Mutating an antibody Fv against a DUF2267 domain-containing protein

The antibody Fv covers a largely helical patch of a DUF2267 domain-containing protein from Thermodesulfobacteriota, together with a loop near the target's N-terminus. This surface mixes glutamates and small side chains with a methionine and a tryptophan. Every structure and outcome here is computed rather than measured, with effects on binding estimated from modelled complexes.

Target sequence: MSRQHSFTRIENDLLPAFRLKLGLAESTEDVRKFFGYAMADLLSKVFEGRFPAAYEDLTLAPVDDKGFAASTRLQEFPEFEAMWTASDLSAIIGRFAGVAVNRYRHLEKNPDKTESKMYPTPDRVGQGRQP

Starting Fv: VH: EVQLVQSGAEVKKPGSSVKVSCKASGGTSSLVVYSWVRQAPGQGLEWMGGINPVNGTANYAQKFQGRVTITADESTSTAYMELSSLRSEDTAVYYCARLEFPDLLTPEISWGQGTLVTVSS VL: NFMLTQPHSVSESPGKTVTISCTRSSGSIGGRYLYWYQQRPGSAPTTVIYRHDQRQSGVPDRFSGSIDSSSNSASLTISGLKTEDEADYYCQSLDFKRDTWVFGGGTKLTVL

Backbone model:
């Protein structure tokens, strides 16, 4: 039995840091940027530098069913067809996109939210008051 | 050179199930997908589903979802398709196809000889 | 979900050129991998074209494929038509959203 074309090790190396980075996003544009760079890193590792991946090659597309779009040059790269069709690459990219789309939608609905600030609870006397 | 040999023709009654096998020989690639395609008399090719052994998960055409099960046994290089709740309109030749990428670049598709399944009362 | 539509039949004389179309109903056909298969009577299909314009090994160079983005269609062209080319021809595309195959309805080529 062979898992010669499984990329779960690369996923395991990259996904935790990506989740943390998404938690630091302050805008939907941050989410798009973080996704693009994470996917460029993923593609570079998967293809071992044979495809000169750029952040434009996989872009977040929250309105699309799969959550991302691929550039024409990536779609026409023959190794991408092979890995998309016959490896776990499509599932891995889908998981990264899903996490990013969830964060994107959360920030879209809550534009003033900041994760770095908490009000002191009062006895929370003076809820809504700030020193 | 890859050869795909399918199990023999079957005659089935409505409501029963059929399981067709497809054994590959001569292939050397570990980057492989199996697909099942049927062809009713006088009709075109209809994709039923396929399996990527790396994911272990089969994908099915919506028309067959719930009635078809596709599996693969990598130790014997054999794929299987089982179709349940057979009806007369399931009478068709069932083909397996094996897509491989031996050089990671060029797709090669091999087709089995076909298995006639006849569903009659 | 998309469909691939082909003419039901075409016919042409030996030595002439025939073109078989394959039109995608929704979404762009460009940038998608597309295959053409030949099926002679009583036989399993064989691959003629992969990646919309690449010939499978052993296929004569009189077979060619192309894409026209403005009509959202692919074409299989057979020049120098021979009687042995009489067969059914199917286009097929991958649906990347669902990881499924979509076949065209098939075209019967008659060589008279």
């Amino acid at each position: 039995m062979s898992r010669q074309h499984s990329f779960t090790r690369i996923e395991n190396d990259l996904l935790p840091a990506f989740r943390l980075k998404l938690g630091l996003a302050e805008s939907t544009e941050d989410v798009r940027k973080f996704f693009g760079y994470a996917m460029a890193d993923l593609l570079s590792k998967v293809f071992e530098g044979r495809f000169p991946a750029a952040y434009e090659d996989l872009t977040l597309a929250p309105v699309d069913d799969k959550g991302f779009a691929a550039s024409t040059r990536l779609q026409e790269f023959p190794e991408f067809e092979a890995m998309w069709t016959a490896s776990d690459l499509s599932a891995i990219i889908g998981r990264f996109a899903g996490v990013a789309v969830n964060r994107y939608r959360h920030l879209e609905k809550n534009p003033d939210k900041t994760e770095s600030k908490m009000y002191p609870t009062p006895d929370r006397v003076g809820q809504g008051r700030q020193p | 050179e890859v050869q795909l040999v399918q199990s023999g023709a079957e005659v089935k009654k409505p409501g029963s199930s059929v399981k067709v096998s497809c054994k590959a020989s001569g292939g050397t690639s570990s980057l492989v997908v199996y697909s099942w395609v049927r062809q009713a008399p006088g009709q075109g090719l209809e994709w039923m589903g396929g399996i990527n052994p790396v994911n272990g998960t089969a994908n099915y055409a919506q028309k067959f979802q719930g009635r078809v099960t596709i599996t693969a046994d990598e130790s014997t290089s054999t794929a299987y398709m089982e179709l349940s709740s057979l009806r007369s309109e399931d009478t068709a030749v069932y083909y397996c196809a094996r897509l491989e990428f031996p050089d990671l670049l060029t797709p090669e598709i091999s087709w089995g000889q076909g298995t006639l399944v006849t569903v009659s009362s | 979900n998309f469909m691939l539509t082909q003419p039901h039949s075409v016919s042409e004389s030996p030595g002439k050129t025939v073109t078989i179309s394959c039109t995608r109903s929704s979404g762009s056909i460009g940038g998608r991998y597309l295959y053409w298969y030949q099926q002679r009577p009583g036989s399993a299909p064989t691959t003629v074209i992969y990646r919309h314009d690449q010939r499978q090994s052993g296929v004569p160079d009189r077979f060619s494929g192309s894409i026209d983005s403005s009509s959202n269609s692919a074409s299989l062209t057979i020049s120098g038509l021979k009687t042995e080319d009489e067969a059914d021809y199917y286009c097929q595309s991958l649906d990347f959203k669902r990881d499924t195959w979509v076949f065209g309805g098939g075209t019967k080529l008659t060589v008279l």

Numbering is sequential along each chain. Initially, heavy-chain L31, V33, N52 and V54 gather around target A86 and S87, while heavy-chain F101 lies across target E81, A82, T85 and A86. Light-chain Y35 and R51 make polar contacts with target E81, and light-chain F96 meets target W84. Each design is made from, and compared with, the best one so far, called the incumbent.

With light-chain L94F, in CDR-L3, predicted affinity rises. The leucine only grazes target T85, whereas the phenylalanine rests against target W84, so the larger ring probably fills space beside the indole. Light-chain R32 also gains a hydrogen bond to the backbone of target E76, although some packing on target P78 and T85 is lost. This design becomes the incumbent.

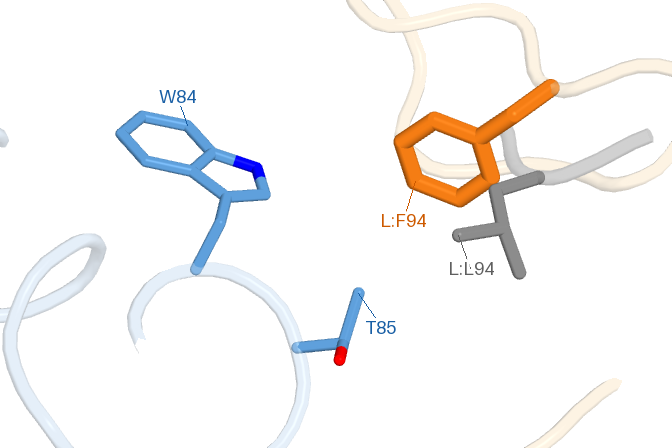
Light-chain L94F beside target W84 and T85, with the old side chain in gray, the new one in orange and target residues in blue. Dashes in these pictures mark polar contacts in a single prediction; the text counts only contacts that most of the models share.

Heavy-chain L31W, in CDR-H1, is predicted to be neutral. Tryptophan keeps the leucine's contacts with target H5, M83 and A86, hydrogen-bonds to H5 and reaches S87. Losses elsewhere may offset this, as heavy-chain L104 leaves target M83 and light-chain F96 leaves target Q75. The incumbent stands.

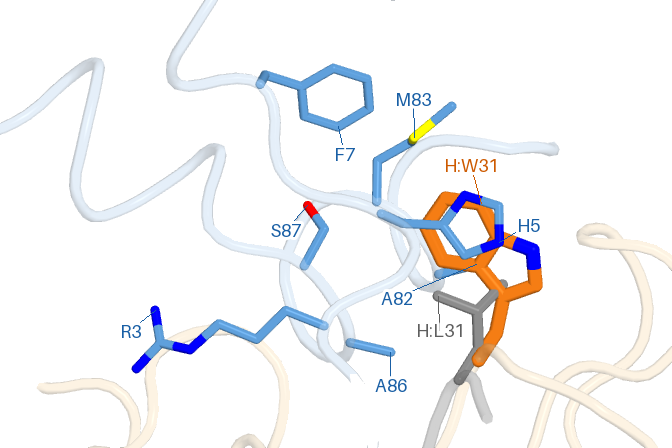
Heavy-chain L31W among target H5, M83, A86 and S87.

Combining heavy-chain N55D in CDR-H2 with heavy-chain F101V in CDR-H3 is expected to hurt severely. In the incumbent, the asparagine skims target S87, D88 and A91, and the phenylalanine covers target E81, A82 and A86. The variant cannot be placed reliably on the target. Either a negative charge near target D88 or removal of the ring could be responsible, and neither mutation is kept.

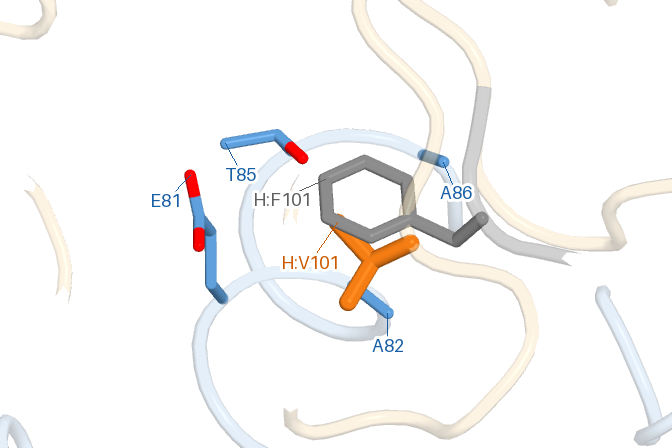
Heavy-chain F101V, overlaid on the incumbent's pose, with target E81, A82, T85 and A86.

When heavy-chain F101V is paired with heavy-chain L104E, also in CDR-H3, the modelled interface deteriorates sharply. The pair shrinks the side chain over target A82 and puts a charge where leucine lay against target E79 and M83. No dependable binding geometry emerges, so the new contacts are unknown.

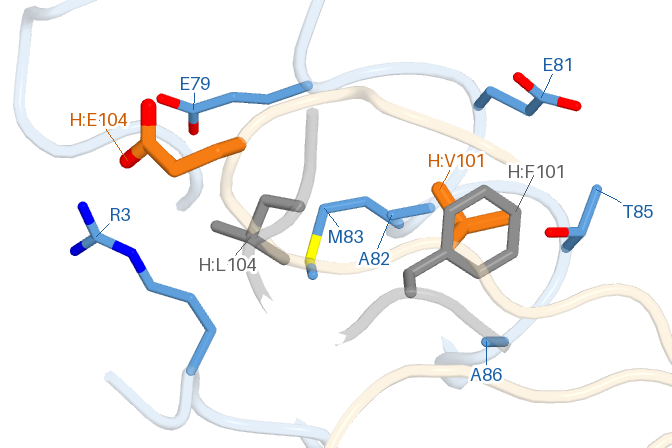
Heavy-chain F101V and L104E, overlaid on the incumbent's pose, near target E79, E81, A82 and M83.

Heavy-chain L104E alone is predicted to be tolerated, without displacing the incumbent. Glutamate retains contact with target M83 and trades E79 for a salt bridge to target R3 and a hydrogen bond to H5, while light-chain F94 loses its contact with target W84. This points to heavy-chain F101V as the main liability in the preceding pair.

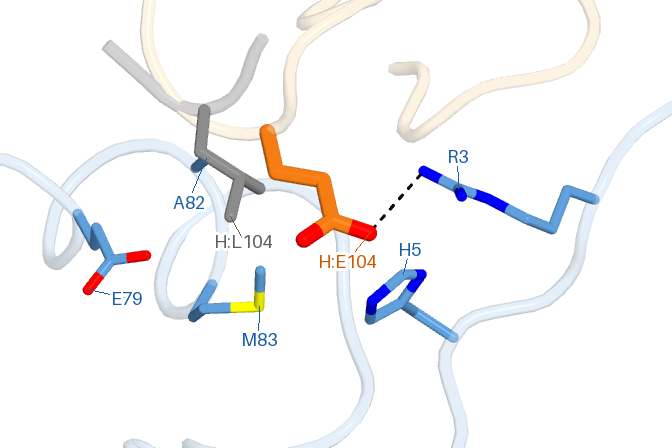
Heavy-chain L104E with target R3, H5, E79 and M83.

Heavy-chain V54T in CDR-H2 and heavy-chain L105V in CDR-H3 together leave predicted affinity about level. Where valine only brushed target H5 and A86, threonine meets target Q4 and S87 and hydrogen-bonds to the A86 backbone. The shorter heavy-chain V105 still reaches target P78 and E79. Packing elsewhere is both gained and lost, and the pair is not adopted.

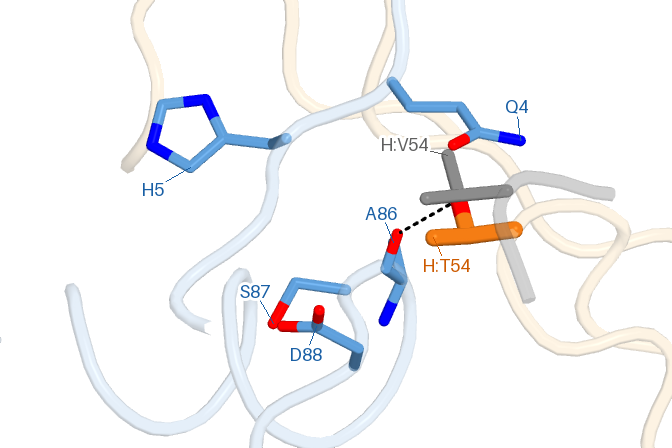
Heavy-chain V54T near target Q4, H5, A86 and S87.

Heavy-chain L31K is predicted to be strongly deleterious. The leucine sits among target H5, M83 and A86, and the lysine variant yields no trustworthy complex. Since tryptophan is accommodated here, charge is a likelier problem than size: lysine would bring a cation into a partly nonpolar site near target R3.

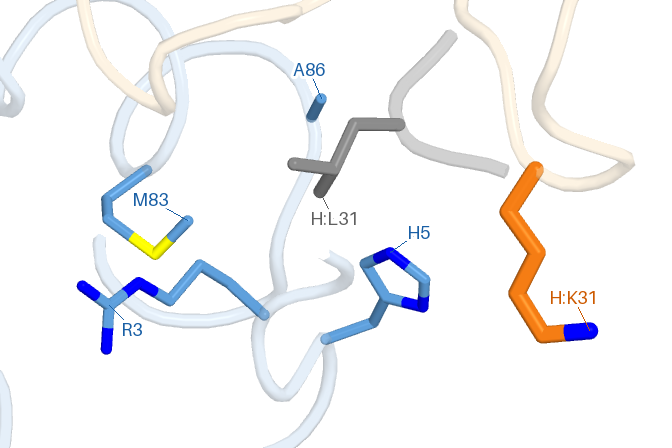
Heavy-chain L31K, overlaid on the incumbent's pose, with target R3, H5, M83 and A86.

With light-chain F96S, in CDR-L3, predicted affinity falls steeply. The phenylalanine nestles against target Q75, F80 and W84. The variant's placement is uncertain, but a small polar serine presumably cannot cover this aromatic patch.

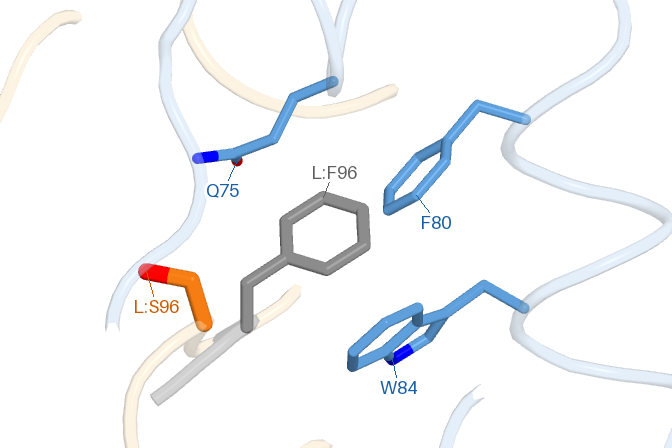
Light-chain F96S, overlaid on the incumbent's pose, with target Q75, F80 and W84.

Light-chain F96Q is expected to hurt, though less than serine. Glutamine hydrogen-bonds to target Q75 but gives up the ring's contacts with F80 and W84, and light-chain R32 and Y33 rearrange along target Q75 and E76. A polar bond appears to be a poor exchange for nonpolar packing here.

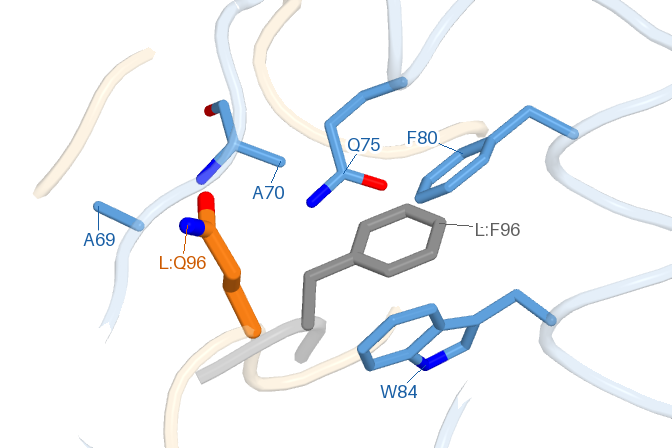
Light-chain F96Q beside target Q75, F80 and W84.

Light-chain R51K in CDR-L2, together with light-chain F96V, is predicted to be highly damaging. In the incumbent, the arginine forms a salt bridge with target E81 and a hydrogen bond to the backbone of target P78. Lysine may be unable to do both, and valine offers less surface to target F80 and W84. No convincing complex is obtained, and the two effects cannot be separated.

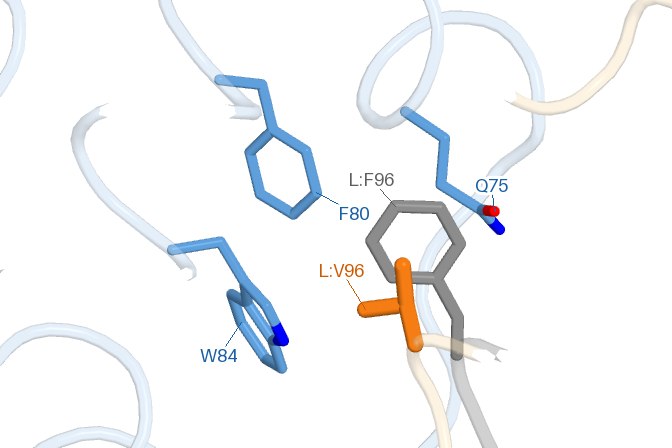
Light-chain F96V, overlaid on the incumbent's pose, facing target Q75, F80 and W84.

With light-chain Y33R in CDR-L1 and light-chain F96L, the modelled interface deteriorates. Arginine reproduces the tyrosine's hydrogen bond to the target Q75 backbone and its contact with E81. Leucine keeps target Q75 and W84 and bonds to target K66 through its own backbone, but misses F80, while light-chain F94 loses target W84. Thinner coverage of the aromatic patch is a plausible cause, though neither mutation is isolated.

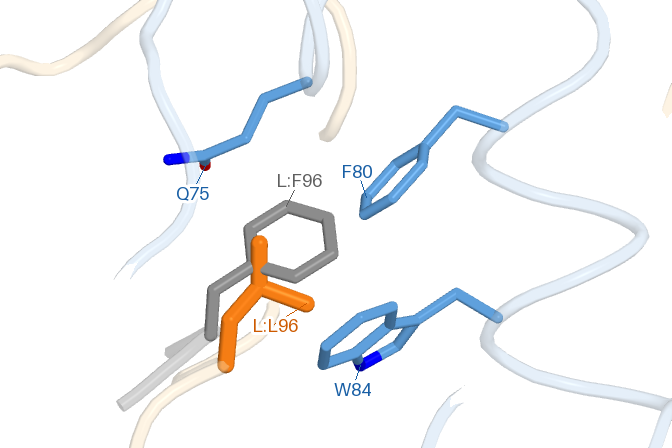
Light-chain F96L next to target Q75, F80 and W84.

Heavy-chain S30D in CDR-H1 and light-chain W101R in CDR-L3 are jointly predicted to be beneficial. Aspartate preserves the serine's hydrogen bond to target H5 and adds contact with R3. Arginine lightly touches target E81 and T85, where tryptophan had no consistent contact, and light-chain F94 now also reaches target T85. Each new charge lies near an opposite one on the target, so either or both may contribute. The pair joins light-chain L94F in the new incumbent.

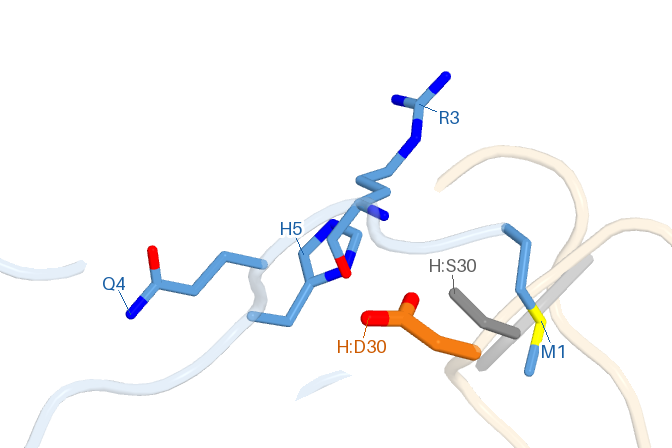
Heavy-chain S30D with target M1, R3, Q4 and H5.

On the reversion light-chain F94L, predicted affinity falls. The ring's packing against target W84 and T85 dwindles to a marginal contact with W84, and hydrogen bonds from heavy-chain D30 and light-chain R32 disappear. Phenylalanine is thus favored in this background too, and it stays.

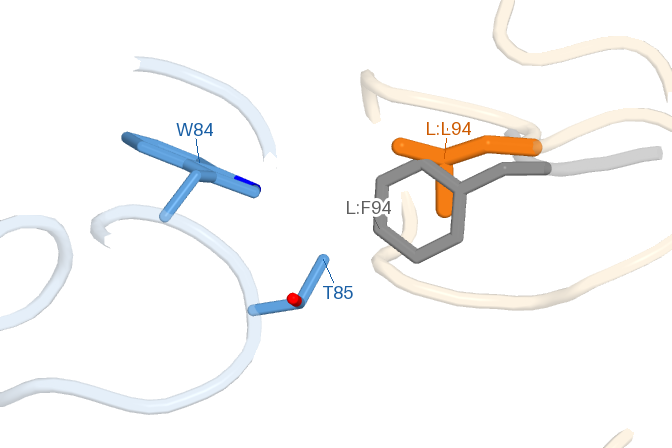
Light-chain F94L beside target W84 and T85.

Heavy-chain V33A in CDR-H1, combined with light-chain Y33G, is predicted to be tolerated. Alanine keeps only a trace of the valine's contact with target T85 and loses A86, while glycine abandons the tyrosine's contacts with target Q75 and E81. Other residues gain packing but lose hydrogen bonds. The contacts do not explain why this costs so little, and the incumbent remains.

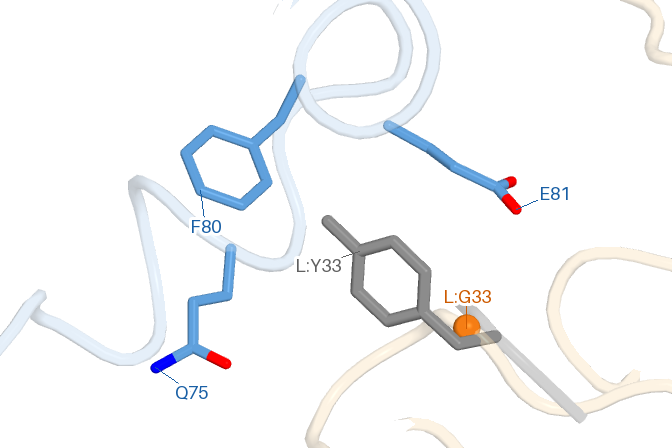
Light-chain Y33G near target Q75, F80 and E81.

Heavy-chain L104E, made on the current incumbent, is again predicted to be neutral. It keeps target M83 and forms the same salt bridge to R3 and hydrogen bond to H5. Its carboxylate also lies close to target E79, which the leucine contacted without repulsion, and this may cancel the gain. Leucine is retained.

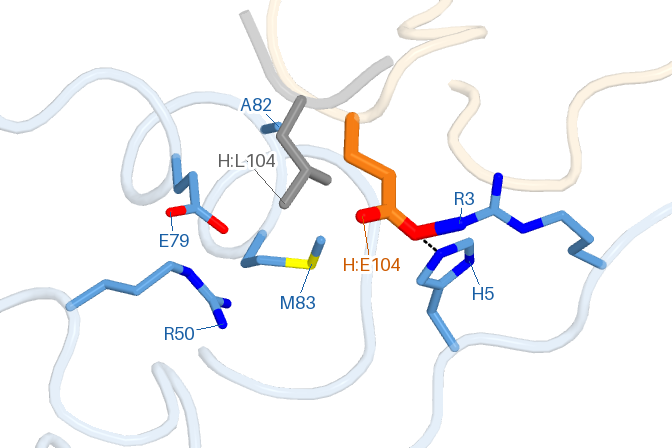
Heavy-chain L104E among target R3, H5, E79 and M83.

Heavy-chain F101V with light-chain Y33P is expected to hurt badly. Valine holds only target A82, losing E81 and A86. Proline touches target E81 but lacks the tyrosine's hydrogen bond to Q75, and hydrogen bonds elsewhere are lost as well. Proline may distort its loop, but the result also fits the large decline in every design carrying heavy-chain F101V.

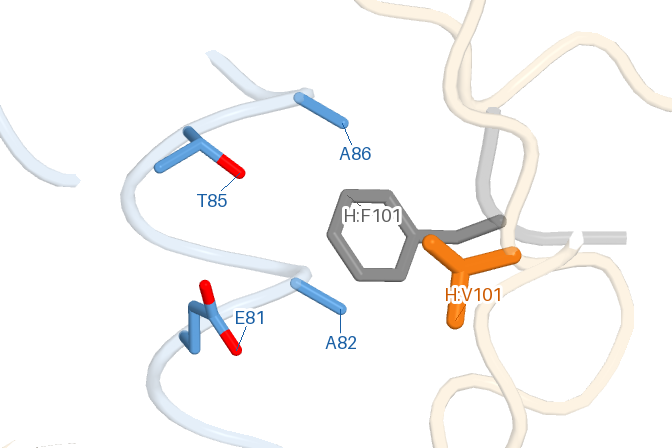
Heavy-chain F101V over target E81, A82, T85 and A86.

Heavy-chain V33S makes little difference to predicted affinity and is not adopted. Serine stays against target T85 but loses A86, as does heavy-chain F101, and hydrogen bonds to target H5 and S87 drop out. Taken with the alanine variant, this suggests that the valine's bulk contributes little.

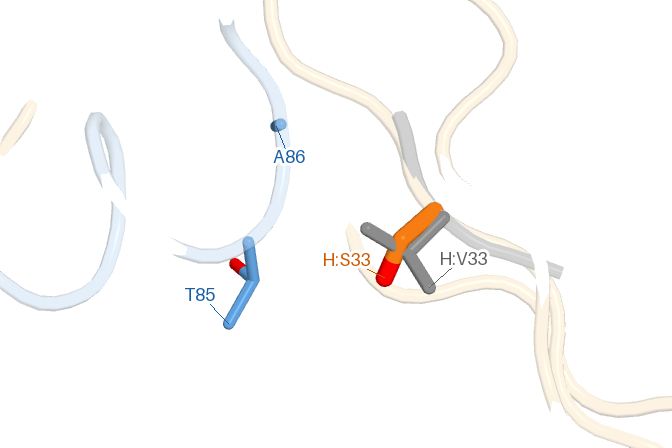
Heavy-chain V33S beside target T85 and A86.

The best design overall carries heavy-chain S30D and light-chain L94F and W101R. Its modelled interface is far better than the starting one and is predicted with moderate confidence.

Final Fv: VH: EVQLVQSGAEVKKPGSSVKVSCKASGGTSDLVVYSWVRQAPGQGLEWMGGINPVNGTANYAQKFQGRVTITADESTSTAYMELSSLRSEDTAVYYCARLEFPDLLTPEISWGQGTLVTVSS VL: NFMLTQPHSVSESPGKTVTISCTRSSGSIGGRYLYWYQQRPGSAPTTVIYRHDQRQSGVPDRFSGSIDSSSNSASLTISGLKTEDEADYYCQSFDFKRDTRVFGGGTKLTVL

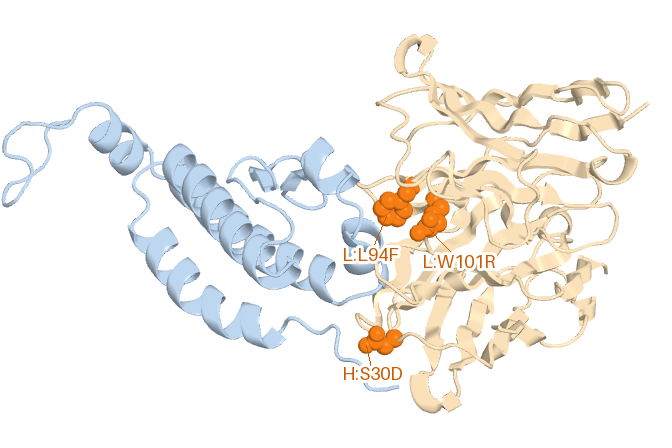
The whole final complex, with the target in pale blue, the binder in pale orange and side chains that differ from the start as orange spheres.

The predictions favor aromatic rings against this target's helical face: phenylalanine at light-chain 94 and 96 around target W84 and F80, and probably at heavy-chain 101 over target E81, A82 and A86. Heavy-chain 31 suits a sizeable hydrophobic residue, either leucine or tryptophan. Aspartate at heavy-chain 30 and arginine at light-chain 101 are favored as a pair, near target R3 and E81 respectively. Light-chain Y35 and R51 supply polar partners for target E81, and heavy-chain N52 and N55 bond to the backbone around target S87, although their individual contributions are untested.

Heavy-chain 33, 54, 104 and 105 accept the substitutions tried, and added polar bonds at heavy-chain 31, 54 and 104 bring no net predicted gain. The changes to avoid are lysine at heavy-chain 31, small or polar residues at light-chain 96, leucine at light-chain 94 and, on the evidence of paired mutations, valine at heavy-chain 101.